Nanobody design against a Dyadobacter DUF7674 protein

A phenylalanine in one of the target's helices was the landmark of this site, with both the nanobody's framework and its CDR2 gathered around it. The target was a DUF7674 domain-containing protein from Dyadobacter, possibly a single domain of it. All structures and effects described here came from a structural model and, though plausible, were not verified by measurement.

Target sequence: MITQFQIIGLLKHELPKMNGKAYFSEIPRAFSSIHASIYCLSDFTRKNLESKHFKTARKCFALAEKIYLDGDIMVQLLIERVFIDSLILEKTIKGKNHLETLIPPVLQKIYLTHQEQISPSHT

Starting nanobody (VHH): QVQLQESGGGLVQPGGSLRLSCAASGSSLRLYIAGWYRQAPGKQREPVAISYSEDITQYAEPVKGRFTISRDNAQNKVYLQMNSLKPEDTAVYYCWLFRPARQTSSWGQGTQVTVSS

Numbering ran sequentially along each chain, without an antibody scheme. That phenylalanine was the target's Phe31. Swaps were always in the nanobody, and each variant was made from the best design so far, called the parent sequence.

Variant 1. With Ser53Ile, Asp55Leu and Gln58Ala in CDR2 and Ala101Ser in CDR3, the predicted grip on the target tightened. Ile53 kept the serine's contact with target Arg81 and added Leu77. Leu55 traded a salt bridge to Arg81 for packing on Leu77, a natural partner for a hydrophobic side chain, while Ala58 stayed against target Phe31. Ser101 retained a backbone hydrogen bond to target Tyr39 and gained a hydrogen bond to Glu90. No swap could be credited alone, and all four entered the parent sequence.

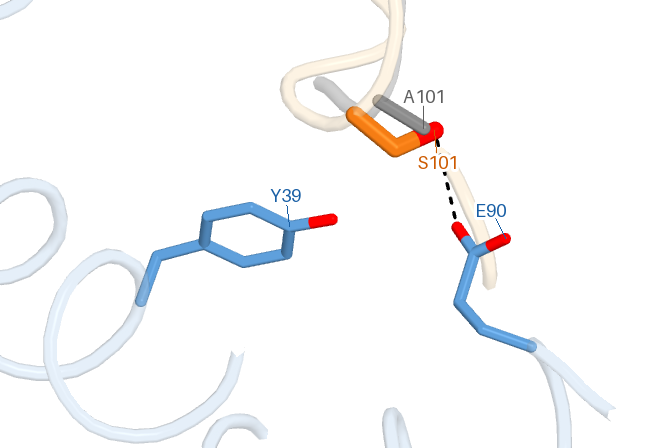
Ala101Ser beside target Tyr39 and Glu90, with the old side chain in gray, the new one in orange and target residues in blue. Here and below, any dashes link polar atoms that lie close in one sampled model; a bond that most other predictions lack is treated as absent in the text.

Variant 2. Ser28Asp in CDR1 was expected to improve binding. Serine and aspartate both only grazed target Leu89, so the contacts did not explain the gain. Asp28 was carried forward.

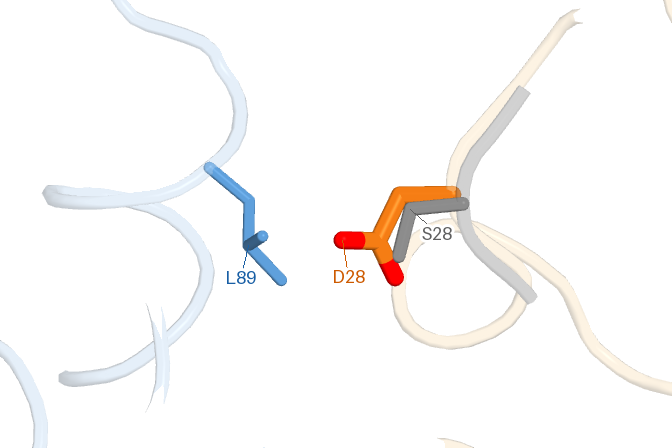
Ser28Asp near target Leu89.

Variant 3. Against the target, the CDR3 variant Gln103Pro was predicted to perform worse than the parent sequence. The glutamine had brushed target Glu26, whereas proline rested on Ala22. Elsewhere, contacts were reshuffled, with nanobody Ile33 leaving target Phe24 and nanobody Trp96 leaving Ile27. Proline restricts the backbone and may have altered how CDR3 met this target loop. Gln103 stayed.

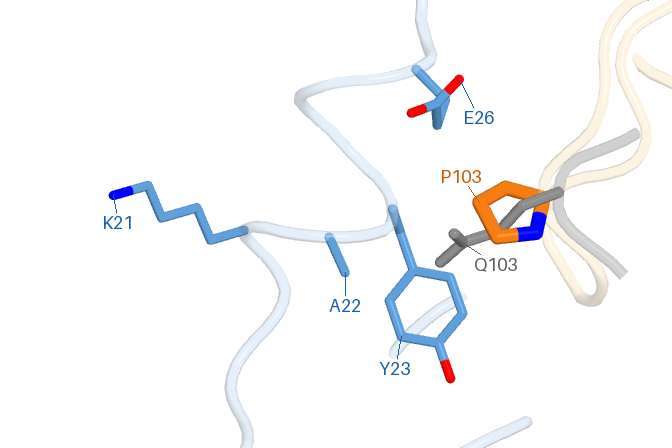
Gln103Pro with target Lys21, Ala22, Tyr23 and Glu26.

Variant 4. The Ile56Leu variant, changed in CDR2, was modelled as neither a stronger nor a weaker binder. Isoleucine had packed against target Met74 and Leu78, and leucine kept only Met74. Either aliphatic shape apparently suited this hydrophobic patch, and the parent sequence was unchanged.

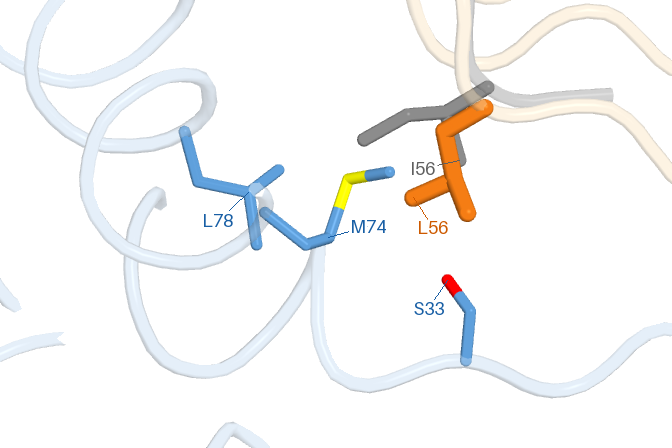
Ile56Leu with target Ser33, Met74 and Leu78.

Variant 5. With Asp28Gly, Tyr59Val, Phe98Tyr and Arg99Gln in place, the target was predicted to be engaged less well than by the parent sequence. Gly28 and Val59 lost faint contacts with target Leu89 and Phe31, respectively. In CDR3, Tyr98 preserved the packing on target Phe24 and Glu26 and added a hydrogen bond to Glu26. Neutral Gln99 gave up the salt bridge to target Glu90, and nanobody Ser101 lost its bond to that glutamate too. Releasing Glu90 was a plausible cost, though not an isolated one. None of the swaps was kept.

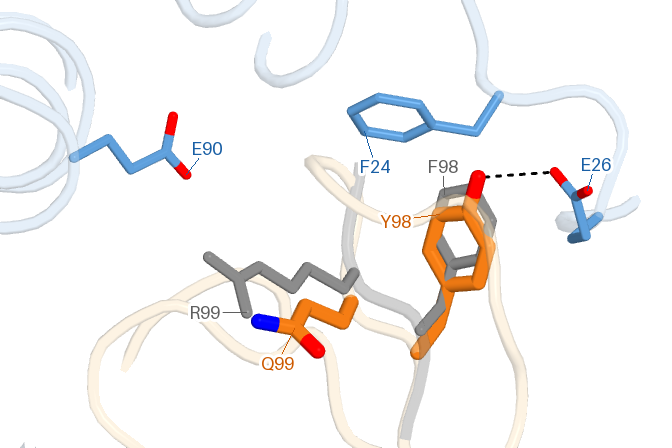
Phe98Tyr and Arg99Gln with target Phe24, Glu26 and Glu90.

Variant 6. The computed grip of the CDR1 variant Arg30Met loosened. Methionine lay against target Leu89 and Ile118 just as arginine had, so packing did not account for the loss. The positive charge may have mattered, since target Asp85 was nearby. Arg30 was retained.

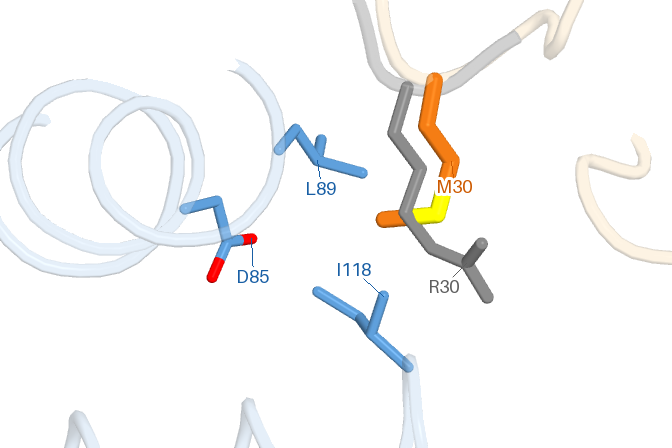
Arg30Met with target Asp85, Leu89 and Ile118.

Variant 7. Ala58Gln, which restored the starting residue, was expected to weaken binding. Alanine had sat against target Phe31, but glutamine met Pro28 instead. Nanobody Tyr52 lost its hydrogen bond to the Phe31 backbone, and Ser101 lost its backbone bond to target Tyr39. A small side chain probably let the nanobody seat more closely, so Ala58 stayed.

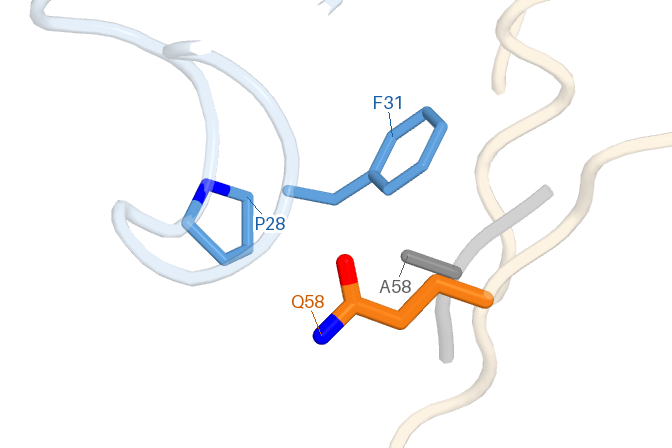
Ala58Gln with target Pro28 and Phe31.

Variant 8. The Phe98Asn variant performed far worse than the parent sequence in the prediction. The ring had packed against target Phe24 and Glu26, while the small, polar asparagine only skimmed Glu26 and Ile27. The nanobody shifted, and its Ile33 came away from target Phe24 and Ile27. This suggested that the ring helped anchor it on the target loop. The swap was dropped.

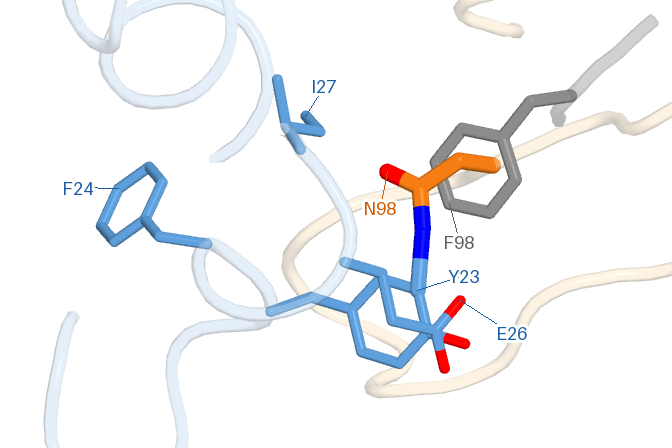
Phe98Asn with target Tyr23, Phe24, Glu26 and Ile27.

Variant 9. A variant combining Arg30Ala, Leu31Phe and Ile33Leu in CDR1 with Arg99Gly in CDR3 was predicted to be a much weaker binder. It could not be placed reliably, so its contacts were unknown. In the parent sequence, Arg30 and Leu31 had covered target Leu89, Ile33 had fitted among Phe24, Ile27 and His35, and Arg99 had paired with Glu90. Removing both arginines while reshaping the hydrophobic residues probably disturbed too much at once. The variant was discarded.

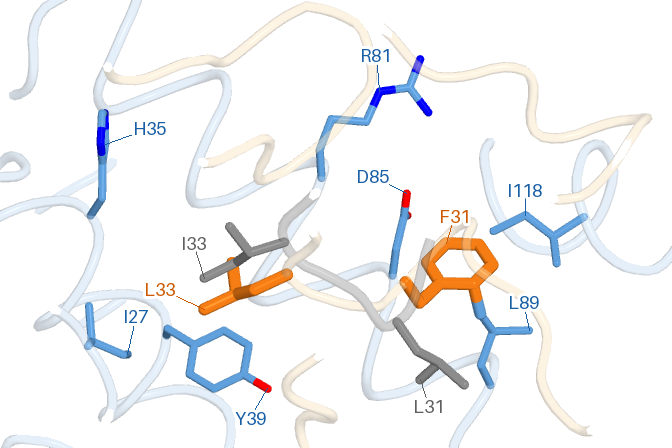
Ile33Leu and Leu31Phe with target Ile27, His35, Tyr39 and Leu89.

Variant 10. With Asp28Asn, Tyr52Phe, Ile56Thr and Ser101Asn, modelled engagement of the target was far poorer. Phe52 still touched target Phe31 and His35 but lacked the hydroxyl for bonding to the Phe31 backbone. The smaller, more polar Thr56 left target Leu78 and hardly reached Met74. Asn101 exchanged the hydrogen bonds to target Tyr39 and Glu90 for contact with Asp43, while Asn28 still grazed Leu89. Any of these changes could have contributed, and none was adopted.

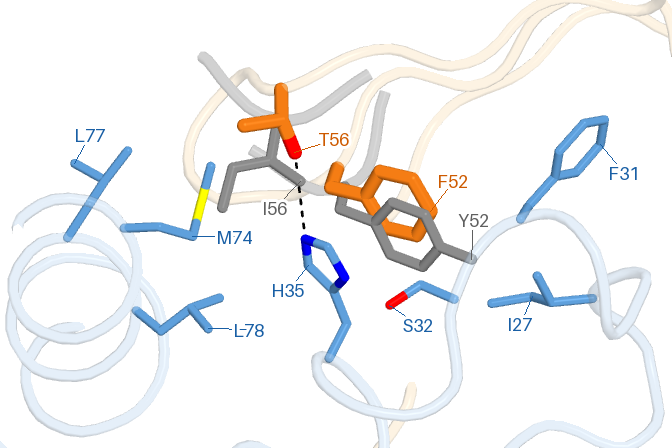
Tyr52Phe and Ile56Thr with target Phe31, His35, Met74 and Leu78.

Variant 11. The predicted grip of the CDR2 variant with Ile53Leu and Tyr59Asn loosened greatly. Leu53 kept target Leu77 and Arg81 and also reached Val82, while position 59 moved from brushing Phe31 to brushing Ile27. The nanobody settled differently, and its framework Pro47 lost target Pro28 and Phe31. That displacement may have outweighed the added packing, though it could not be traced to either swap. Both were dropped.

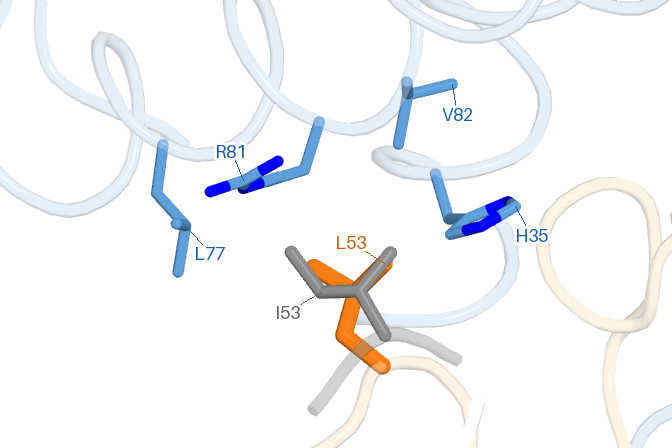
Ile53Leu with target His35, Leu77, Arg81 and Val82.

Variant 12. Leu55Glu together with Gln103Pro was expected to weaken binding. Glu55 stayed on target Leu77 and restored a salt bridge to Arg81. Pro103 left target Glu26 for Tyr23, and nanobody Ser101 lost its backbone bond to Tyr39. Because the proline had been unfavorable alone, the glutamate's own effect was unclear, but its salt bridge did not rescue the pair. The parent sequence stood.

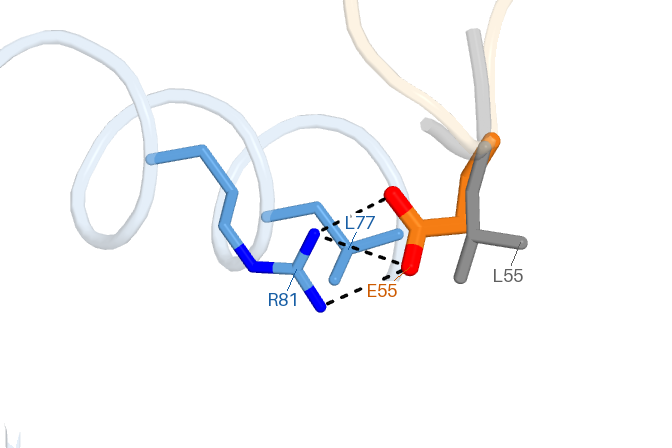
Leu55Glu with target Leu77 and Arg81.

Variant 13. Against the target, the variant with Ile56Leu and Tyr59Met was computed to perform better than the parent sequence. Leu56 again kept target Met74 and let go of Leu78, and Met59 touched Phe31 as lightly as the tyrosine had. Ile56Leu alone had been neutral, which pointed to Met59 or the combination, although the contacts showed no reason. Both swaps were carried forward.

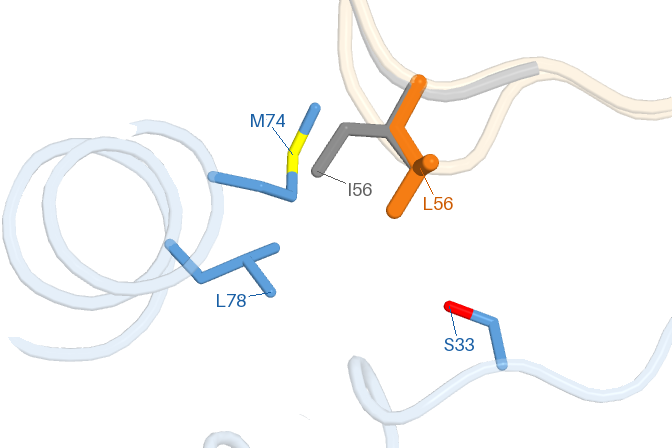
Ile56Leu with target Ser33, Met74 and Leu78.

Variant 14. The CDR3 variant Pro100Met was modelled as a far weaker binder. Methionine kept the proline's contacts with target Phe24 and Tyr39 and added His35, while nanobody Tyr52 lost Ile27. Proline's compact, rigid ring may have shaped CDR3 for these aromatic residues in a way that a long, flexible chain could not. Pro100 stayed.

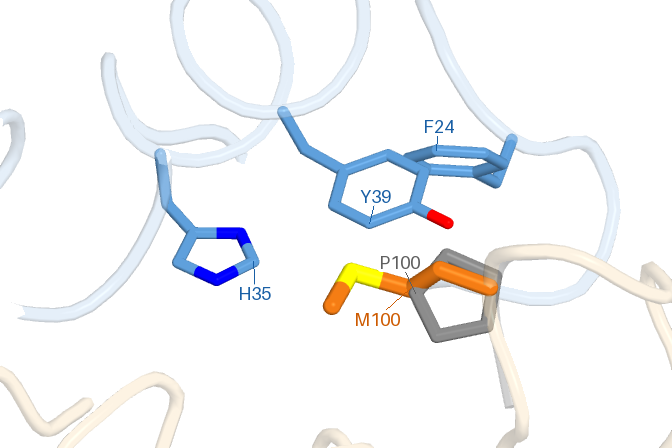
Pro100Met with target Phe24, His35 and Tyr39.

Variant 15. With Asp28Trp, Arg30Leu, Trp96Asn and Pro100Trp in place, predicted engagement fell sharply. No dependable binding arrangement emerged. The swaps removed the CDR3 tryptophan that had lain on target Ile27, altered the CDR1 residues against Leu89, and put a bulky ring where proline had met Phe24 and Tyr39. Positions 30 and 100 had already proved sensitive, but the blame could not be divided. Nothing was kept.

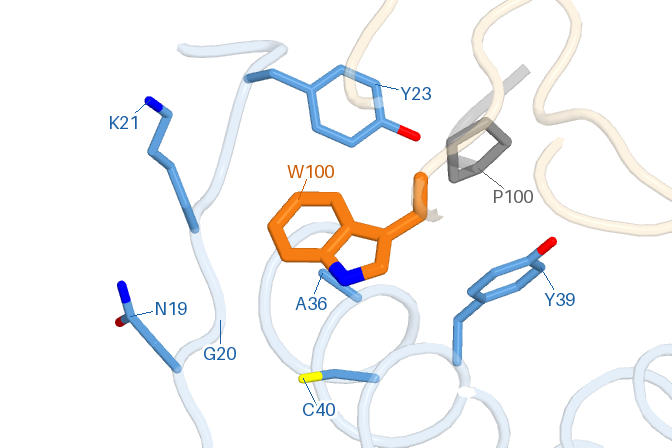
Pro100Trp with target Tyr23, Ala36, Tyr39 and Cys40.

Variant 16. The computed grip of the variant with Tyr52Leu, Ile53Ser, Arg99Phe and Pro100Val loosened drastically. Its position on the target was uncertain. Leucine could not reproduce Tyr52's hydrogen bond to target Phe31, serine offered less hydrophobic surface to Leu77, and phenylalanine had no charge for Glu90. Valine also removed the proline's constraint, so CDR2 and CDR3 probably both suffered. The variant was set aside.

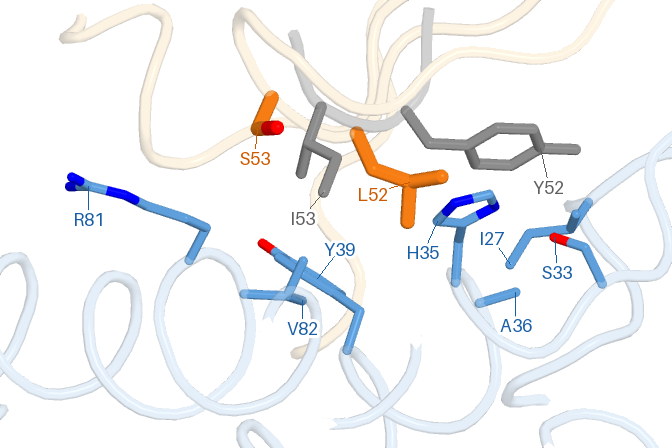
Tyr52Leu and Ile53Ser with target Ile27, Ser33, His35 and Arg81.

Variant 17. Ile33Tyr, Tyr52Phe, Ile53His and Ser101Phe were together expected to weaken binding severely. Again, no trustworthy complex was obtained. Rings replaced the isoleucines that had met target Phe24 and Leu77, and the hydroxyls facing the Phe31 backbone and Glu90 were removed. Crowding and lost hydrogen bonds were both possible causes. The parent sequence was retained.

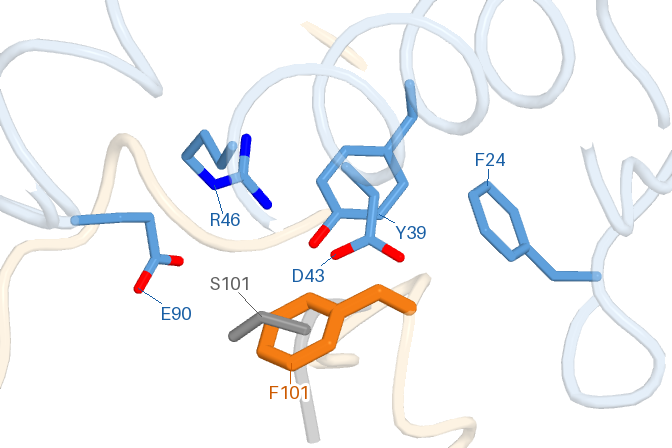
Ser101Phe, laid onto the parent sequence's pose, with target Phe24, Tyr39, Asp43, Arg46 and Glu90.

The best design overall was variant 13, which had a confidently modelled interface and was predicted to bind far better than the start. It carried Ser28Asp, Ser53Ile, Asp55Leu, Ile56Leu, Gln58Ala, Tyr59Met and Ala101Ser.

Final nanobody: QVQLQESGGGLVQPGGSLRLSCAASGSDLRLYIAGWYRQAPGKQREPVAISYIELLTAMAEPVKGRFTISRDNAQNKVYLQMNSLKPEDTAVYYCWLFRPSRQTSSWGQGTQVTVSS

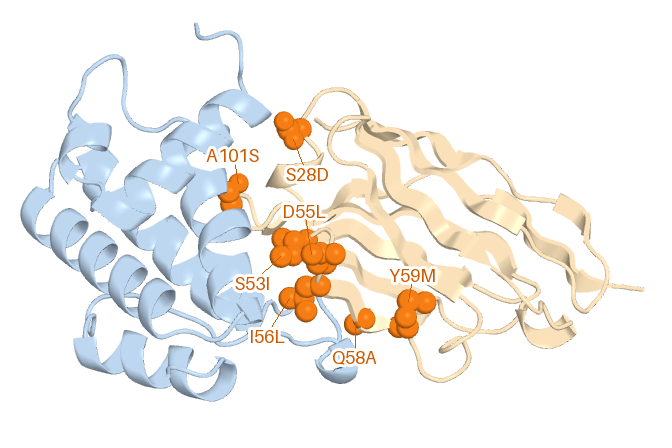
The final complex, with the target in pale blue, the nanobody in pale orange and side chains that differ from the start as orange spheres.

The predictions favored a nanobody that covered the target's Phe24–Pro28 loop and Phe31 with close-fitting hydrophobic side chains. Single swaps supported an aromatic ring at nanobody position 98, proline at 100, a small alanine at 58 and, for less evident reasons, aspartate at 28 and arginine at 30. Combined swaps gave weaker support to aliphatic residues at 53, 55 and 56 against target Leu77 and Met74, and to methionine at 59. They also favored keeping the Tyr52 hydroxyl on the target's Phe31 backbone and directing Arg99 and Ser101 toward Glu90. Nanobody Leu31, Ile33, Pro47, Ile50 and Trp96 completed the packing but were never tested alone. The predictions argued against proline at 103, a small polar residue at 98, larger side chains at 58 or 100, and changing several of these anchors at once.